Reshaping a nanobody against a GNAT acetyltransferase

The target is a GNAT family N-acetyltransferase from Bacteroidaceae.

Target sequence: MTEEALRTIDTLIIAFAANKPIGFMCIQDQKIEALFLAPGHIGKGIGKRLIRLAINRYKAFYIDVNEQNAQATDIYRHLGFEVFRRNETDSQGNPFPILHMQLKLHKGGR

Starting nanobody, numbered sequentially along the chain: QVQLVESGGGLVQPGGSLRLSCAASRSISRINEVGWYRQAPGKERESVASHIRYLPDYYADSVKGRFTISRDNAKNTVYLQMNSLKPEDTAVYYCTTQRNINFPKSWGQGTQVTVSS

The two are predicted to dock like this:
């Protein structure tokens, strides 16, 4: 990624509740590069709202997930993502398979 | 892969202080979460402190006001300053990092902290 090493993060989104930052998401090159929520705010639908915002307003159509994280993979499938590539190892060669997911393409106006 | 090595543990009297260090094998400047967990004998591992980029630091209620998490990106090191130590703080302390919620945490091998007279 030599050419991409010169790029800045395209979008940083911070989620607030009661005027406190409770989560963030980074998007670069149409890909959600980071998503974090504060411990007390996980499981309340905030992540799904952030991902939908990323798709609809920032055209973020790609995300990576560790294959062993089946719960996250299921959430992304529910949100319209599908696996399009699998690597046997992570980017550092560890035996943690990576699922590369992309938002499903419309076929016939769905 | 990020390898993490904790140091700074030891035996200390109640009311004392220790500073734990966690050396990372790679730059932590691109890592969005660093944290400390602890496990006392016969108990489950629990989160003690977390620093998530752009968010306020998290502390377990039992350590608020006494412990402070920090990091030094230039030294690739995460710290836990532990003040006013109590016997119930006795545990093995583990450093963690996480690049992204969709990927597993990296864990150190742990350092023992013992608070006893």
């Amino acid at each position: 990624m030599t050419e991409e090493a010169l790029r800045t993060i395209d979008t940083l989104i911070i989620a607030f509740a009661a005027n406190k930052p409770i989560g963030f998401m980074c998007i670069q090159d149409q890909k959600i590069e980071a998503l974090f929520l504060a411990p007390g705010h996980i499981g309340k639908g905030i992540g799904k709202r952030l991902i939908r915002l990323a798709i609809n307003r920032y055209k973020a159509f790609y995300i990576d997930v560790n294959e062993q994280n089946a719960q996250a993979t299921d959430i992304y499938r529910h949100l319209g993502f599908e696996v399009f590539r699998r690597n046997e190892t992570d980017s550092q060669g560890n035996p943690f398979p990576i699922l590369h997911m992309q938002l499903k393409l419309h076929k016939g106006g769905r | 892969q990020v390898q993490l090595v904790e140091s700074g543990g030891g035996l200390v009297q109640p009311g004392g202080s220790l500073r734990l260090s966690c050396a990372a094998s790679r730059s932590i400047s691109r890592i969005n979460e660093v944290g400390w967990y602890r496990q006392a004998p016969g108990k489950e591992r629990e989160s003690v402190a977390s620093h998530i980029r752009y968010l306020p630091d998290y502390y377990a209620d039992s350590v608020k006001g006494r412990f402070t998490i920090s990091r030094d990106n230039a030294k690739n090191t995460v710290y836990l300053q532990m003040n006013s130590l109590k016997p119930e703080d006795t545990a093995v302390y583990y450093c963690t990092t996480q690049r992204n919620i969709n990927f597993p945490k990296s864990w150190g091998q742990g350092t023992q902290v013992t608070v006893s007279s």

All structures and changes in binding here are computed predictions, not measurements.

Q: What does Ile101→Met in the binder do to complex formation?

A: Complex formation is predicted to be favoured. In the binder's CDR3 loop, Ile101 touches only target Leu35, whereas methionine also reaches Phe36, Leu37 and Ile42. Its longer, flexible chain probably fits this hydrophobic patch better. Binder Pro104 also gains contact with target Phe96. This variant becomes the parent.

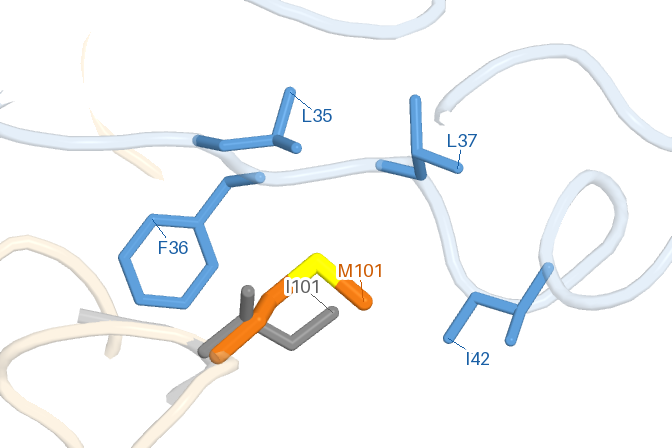
Ile101→Met beside target Leu35, Phe36, Leu37 and Ile42, with the old side chain gray, the new one orange and target residues blue. Dashes in these pictures mark polar contacts in a single prediction; the discussion ignores those that don't recur across predictions.

Q: Should Leu55→Phe + Asn100→Ser + Asn102→Asp be avoided?

A: Yes, predicted binding drops. In CDR2, Phe55 covers more of the target, while in CDR3, Ser100 hydrogen-bonds to the backbone of target Leu35 instead of Glu33. Binder Asp102 keeps the hydrogen bond to target Tyr76 but loses those to Asp64 and Asn66, which may contribute to the drop. The parent stays.

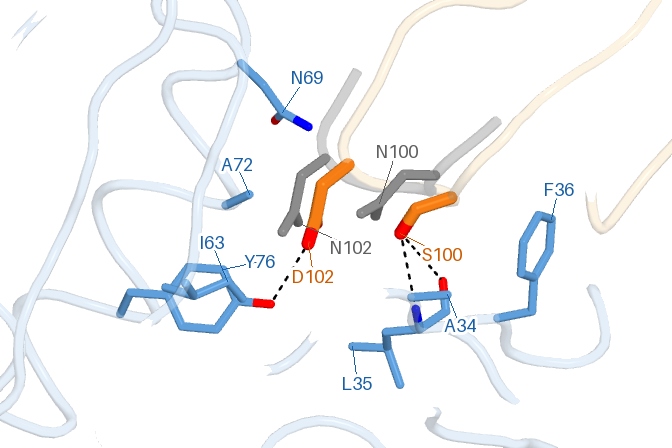
Asn100→Ser + Asn102→Asp near target Ala34, Leu35 and Tyr76.

Q: Could Arg53→Lys + Tyr54→Phe + Asn102→Asp give the binder a tighter hold?

A: No, the modelled hold is looser. In CDR2, Lys53 still meets target Phe24, but Phe54 loses target Ile14. Binder Asp102 again gives up the bonds to target Asp64 and Asn66. Unlike asparagine, aspartate has no side-chain amide to donate a hydrogen bond, a plausible cost that this trial does not isolate. None of the three is kept.

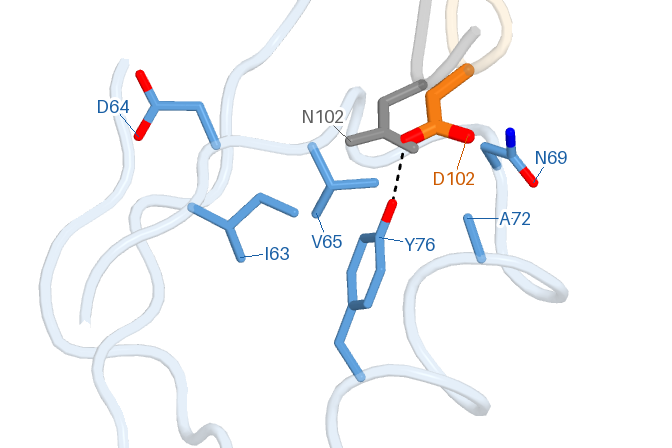
Asn102→Asp among target Asp64, Val65, Asn69 and Tyr76.

Q: Does Gln98→Arg + Met101→Ile + Phe103→Tyr weaken or strengthen the binder's grip?

A: It is predicted to weaken it, so the parent stands. All three CDR3 positions lose contact: Arg98 only grazes target Phe36, Ile101 falls short of target Leu37 and Ile42, and Tyr103 keeps target Ile98 but leaves Asp64, Val65 and Asn66. Undoing the first trial's methionine probably explains part of the loss.

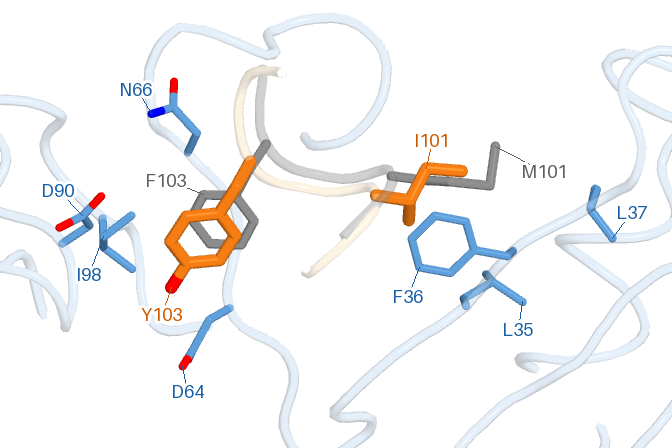
Met101→Ile + Phe103→Tyr with target Leu35, Phe36, Asp64 and Ile98.

Q: How does Leu55→Phe alone affect complex formation?

A: Complex formation is predicted to be disfavoured. The ring retains leucine's contacts with target Pro21, Ile22 and Gly23 and adds Phe24 and Ala38. Elsewhere, binder Met101 gains a backbone hydrogen bond with target Leu35, while binder Gln1 leaves target Asn94. These contacts do not explain the decline. The parent keeps Leu55.

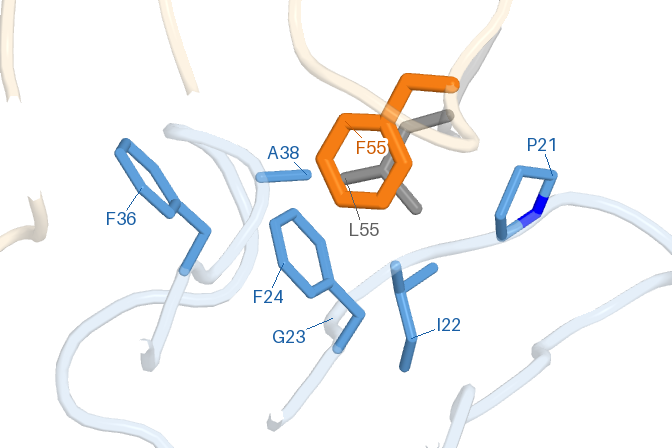
Leu55→Phe beside target Pro21, Ile22, Gly23, Phe24 and Ala38.

Q: Should Leu55→Ile be avoided?

A: Not necessarily; it is predicted to be about neutral. Isoleucine lies against the same target stretch, Pro21 to Gly23, and adds Ala38. With the same size and similar hydrophobicity, it seems to do much the same job as leucine. The parent is unchanged.

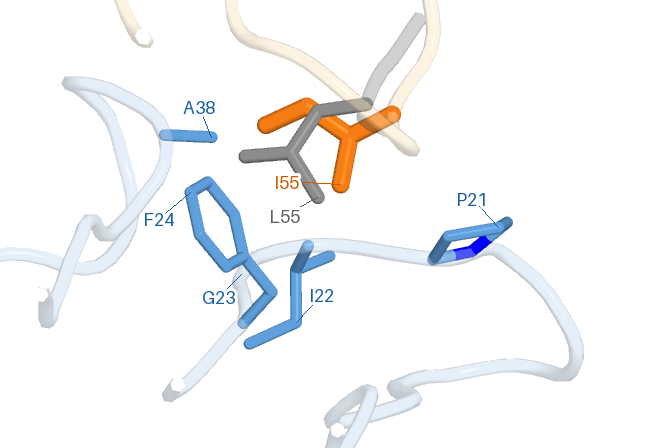
Leu55→Ile beside target Pro21, Ile22, Gly23 and Ala38.

Q: Could Tyr54→Asn tighten the hold on the target?

A: No, a much looser hold is expected. The parent's Tyr54 rests on target Leu12, Ile14 and Phe24, all hydrophobic strand residues. With asparagine there, the binder cannot be placed reliably, suggesting that a small polar side chain is a poor substitute for the ring. Tyr54 stays.

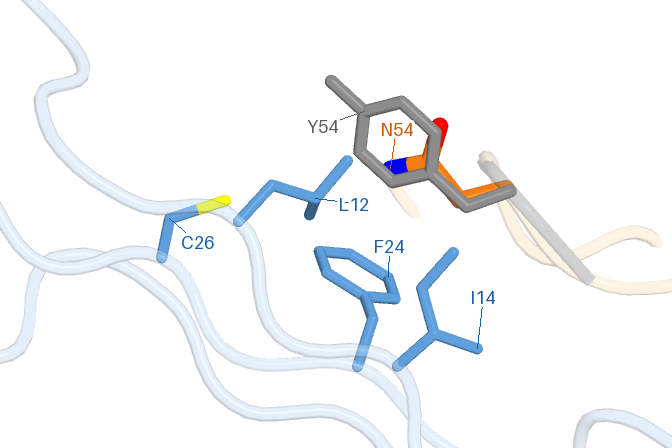
Tyr54→Asn with target Leu12, Ile14 and Phe24.

Q: Is the grip weaker or stronger with Asp57→Asn + Met101→Ile + Phe103→Tyr?

A: The computed grip is weaker. Binder position 57 makes no lasting target contact with either side chain. Of their former target partners, position 101 retains only Leu35 and position 103 only Ile98. This echoes the earlier trial with the same CDR3 pair, making that pair the likelier cause. The parent is retained.

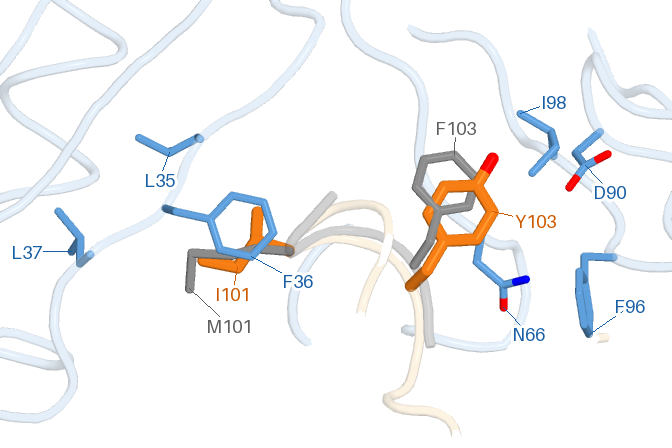
Met101→Ile + Phe103→Tyr near target Leu35, Leu37, Asn66 and Ile98.

Q: What does Pro104→Ser do to complex formation?

A: It is predicted to leave it essentially unaffected. Proline sits against target Asn66 and Phe96, while serine only brushes Asn66 and Gln68. New hydrogen bonds from the CDR3 backbone to target Leu35 and Asn69 may offset the lost packing. Serine is not carried forward.

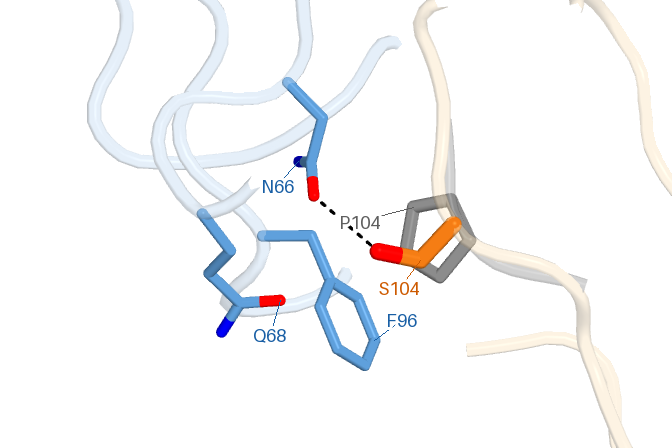
Pro104→Ser beside target Asn66, Gln68 and Phe96.

Q: Should Asn32→Asp + Asn100→Trp + Met101→Leu be avoided?

A: Yes, predicted binding falls sharply. Binder Trp100 spreads across target Ile32 to Phe36 and Ile63, but Leu101 loses target Leu37 and Ile42, and binder Phe103 leaves target Asp64 and Val65. In CDR1, Asp32 still touches target Phe24 and Phe36, now placing a charge against nonpolar rings. That charge or a displaced CDR3 could outweigh tryptophan's extra contact. The parent stays.

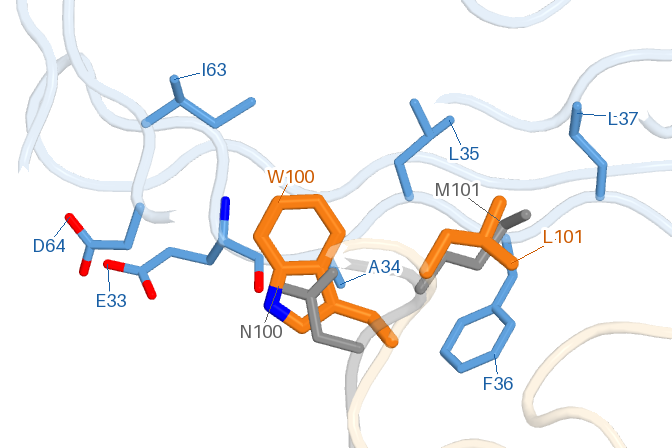
Asn100→Trp + Met101→Leu along target Glu33 to Leu37 and Ile63.

Q: Could Arg53→Asp + Asn100→Phe + Pro104→Lys give a tighter hold?

A: No, the predicted hold is far looser, and the variant is dropped. In the parent, Arg53 touches target Phe24, Asn100 hydrogen-bonds to the backbone of target Glu33, and Pro104 meets target Asn66 and Phe96. The replacements reverse a charge, add a ring and introduce another charge, but no dependable structure emerges to show which matters.

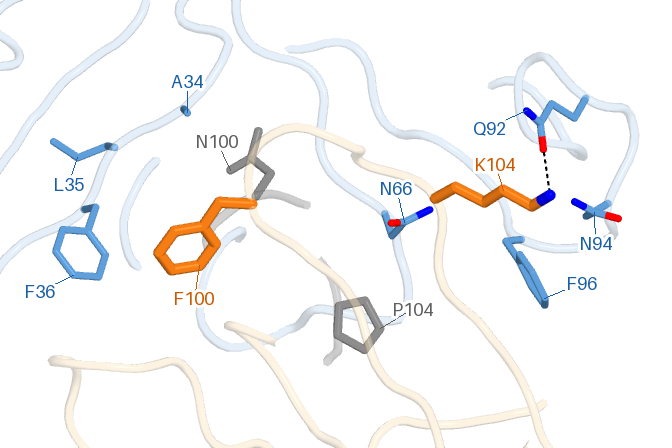
Asn100→Phe + Pro104→Lys with target Ala34, Leu35, Asn66 and Phe96.

Q: Does Leu55→Met + Pro56→Tyr + Gln98→Tyr weaken or strengthen the grip?

A: It greatly weakens the modelled grip. The parent's Leu55 and Pro56 both lie against target Pro21, and its Gln98 against target Phe36. Losing proline's rigidity or fitting in two bulky rings might disturb the loops, though the variant's position is too uncertain to tell. The parent stands.

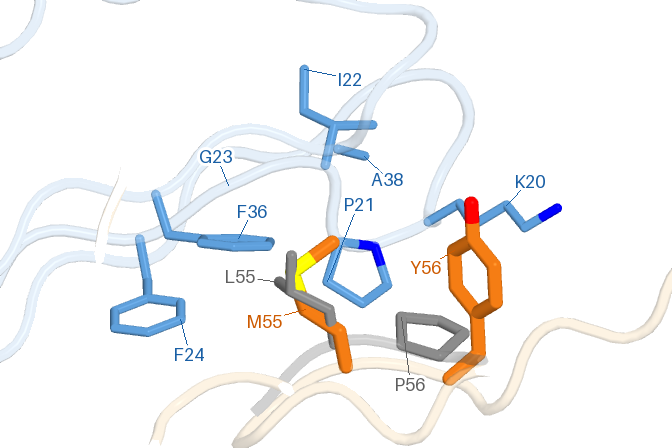
Leu55→Met + Pro56→Tyr beside target Lys20 to Phe24.

Q: How does Asn100→Tyr + Asn102→Tyr + Phe103→Trp affect complex formation?

A: Complex formation is expected to be disfavoured. The tyrosines touch target Glu33 and Tyr76, respectively, but lose the asparagines' hydrogen bonds, with a backbone bond to target Asn69 in exchange. Binder Trp103 trades target Asp64 and Val65 for Asp90. Added bulk may not compensate for those polar links. Nothing is carried forward.

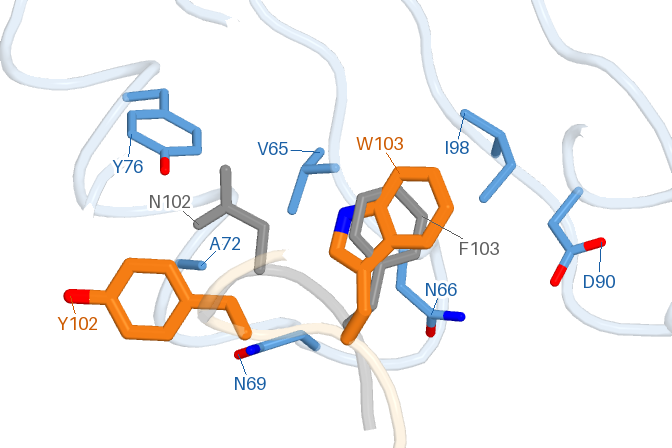
Asn102→Tyr + Phe103→Trp among target Asn66, Tyr76, Asp90 and Ile98.

Q: Should Leu55→Lys + Arg99→His + Met101→Leu be avoided?

A: Yes, computed binding drops steeply, with no trustworthy arrangement of the complex. The parent's Arg99 only skims target Phe36, whereas its Leu55 and Met101 both cover nonpolar target surface. A charge at 55 and a shorter reach at 101 are therefore reasonable suspects. The parent is unchanged.

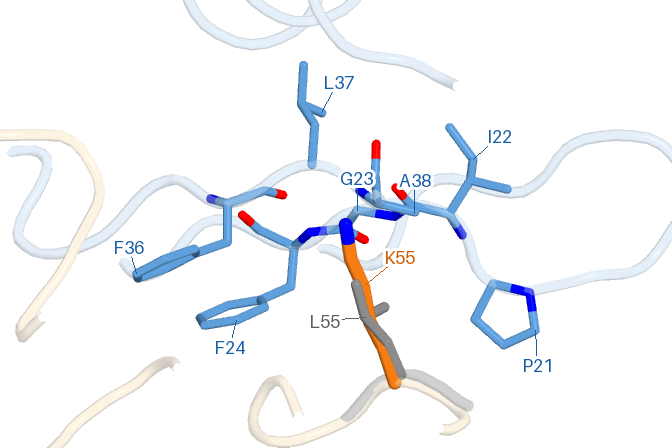
Leu55→Lys, laid onto the parent's pose, near target Pro21 to Phe24 and Ala38.

Q: Could Arg53→Lys + Leu55→Phe + Phe103→Leu give a tighter hold?

A: Yes, a tighter hold is predicted. Lys53 eases away from target Phe24, while Phe55 extends beyond target Pro21 to Gly23 onto Phe24, Phe36, Leu37 and Ala38. Binder Leu103 keeps target Asp64, Val65 and Ile98 but releases Asn66. Hydrogen bonds to target Glu33 and Asp64 disappear, and the backbones of binder Val2 and Met101 form new ones to target Gln92 and Leu35. Since Leu55→Phe fares worse alone, the gain appears to need at least one of its companions. This variant becomes the parent.

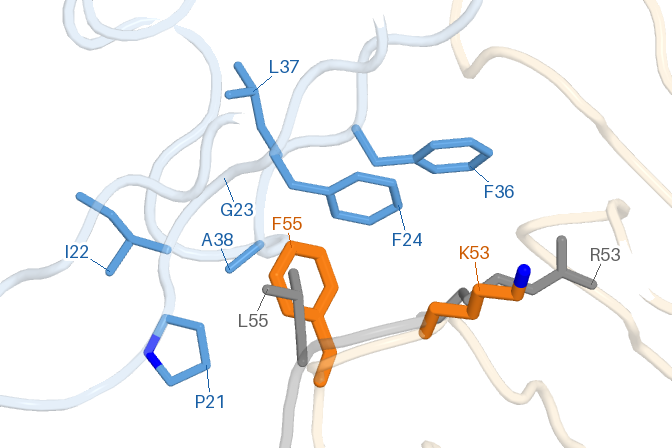
Arg53→Lys + Leu55→Phe with target Pro21, Phe24, Phe36 and Leu37.

Q: Is the grip weaker or stronger with Tyr54→Leu + Asn102→Ile + Leu103→Ile?

A: It is predicted to be much weaker, and the binder's placement becomes uncertain. The trial removes the ring resting on target Leu12, Ile14 and Phe24, along with the amide that now bonds to target Asn69 and Tyr76. It also alters side-chain branching beside target Ile98. Any of these could contribute. The parent stays.

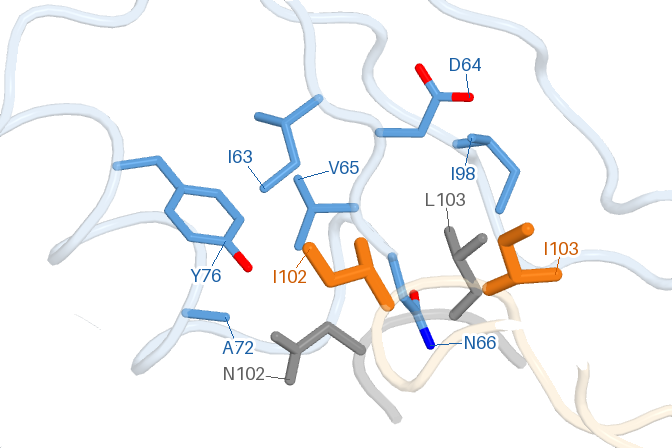
Asn102→Ile + Leu103→Ile, laid onto the parent's pose, near target Asp64, Asn66, Tyr76 and Ile98.

Q: What does Arg30→Thr + Arg99→Ile + Leu103→Ser do to complex formation?

A: Complex formation is predicted to be strongly disfavoured, with no reliable structure to inspect. The parent's two arginines make little or no target contact, but its Leu103 sits against target Asp64, Val65 and Ile98. Small, polar serine probably sacrifices that packing, although removing two positive charges may also matter. The variant is set aside.

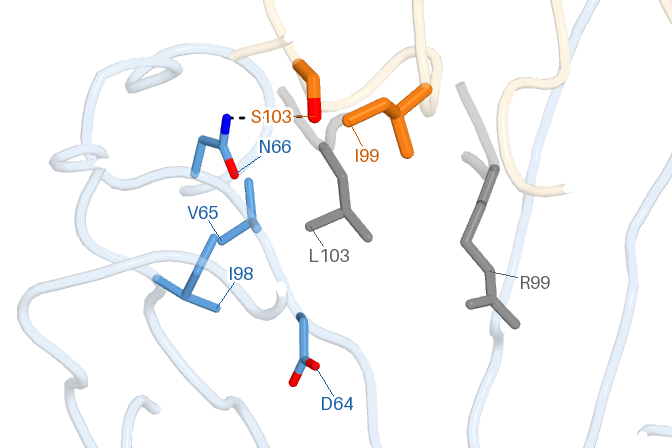
Arg99→Ile + Leu103→Ser with target Asp64, Val65, Asn66 and Ile98.

Q: Should Asn100→Pro be avoided?

A: Yes, predicted binding falls a long way, and no convincing complex is found. The parent's Asn100 merely touches target Ala34, but its neighbours Met101 and Asn102 pair their backbones with target Leu35 and Asn66. Proline restricts backbone geometry and may prevent the loop shape those bonds need. Asn100 stays.

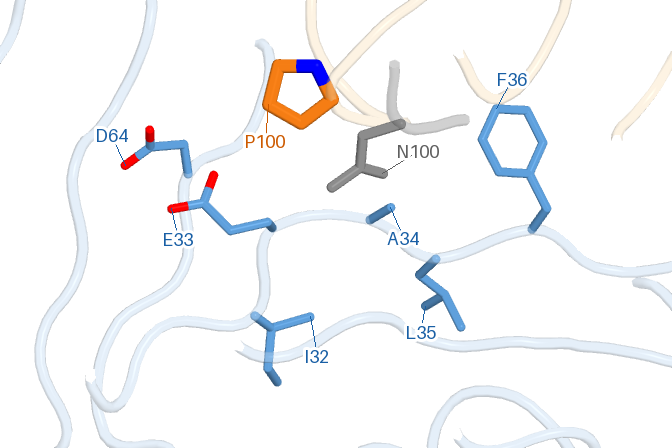
Asn100→Pro, laid onto the parent's pose, beside target Ile32 to Phe36.

The best design overall carries Arg53→Lys + Leu55→Phe + Ile101→Met + Phe103→Leu. It is predicted to bind far better than the starting nanobody, although confidence in its modelled interface is moderate.

Final sequence: QVQLVESGGGLVQPGGSLRLSCAASRSISRINEVGWYRQAPGKERESVASHIKYFPDYYADSVKGRFTISRDNAKNTVYLQMNSLKPEDTAVYYCTTQRNMNLPKSWGQGTQVTVSS

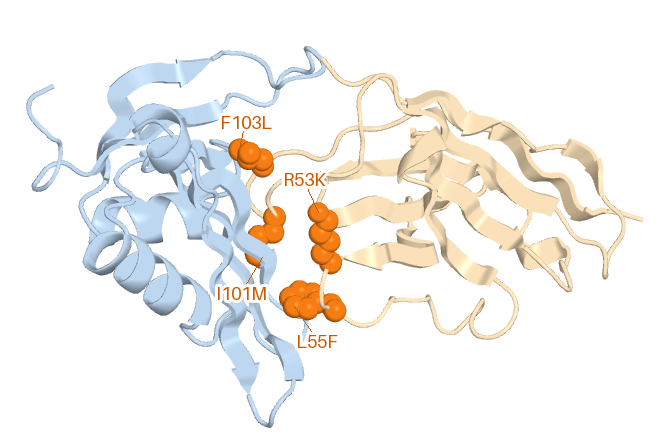
The whole final complex, with the target pale blue, the binder pale orange and side chains that differ from the start as orange spheres.

The predictions favour a binder that covers the target's hydrophobic surface with both CDR2 and CDR3. Single replacements give the clearest lessons: tyrosine at binder position 54 against target Leu12, Ile14 and Phe24, and long, flexible methionine at 101 against target Leu35, Phe36, Leu37 and Ile42. Binder positions 55 and 103 appear to suit nonpolar side chains. Leucine and isoleucine perform similarly at 55, while phenylalanine comes out ahead only alongside Lys53 and Leu103.

The models also favour keeping the binder's Asn100 and Asn102, the latter hydrogen-bonded to target Asn69 and Tyr76, though evidence for 102 comes only from combined replacements. They argue against asparagine at binder position 54 and proline at 100 and, less directly, against charges at 55 or 102, bulky rings at 100 and serine at 103. Extra contact alone is a poor guide to predicted binding, so each replacement is best judged together with those around it.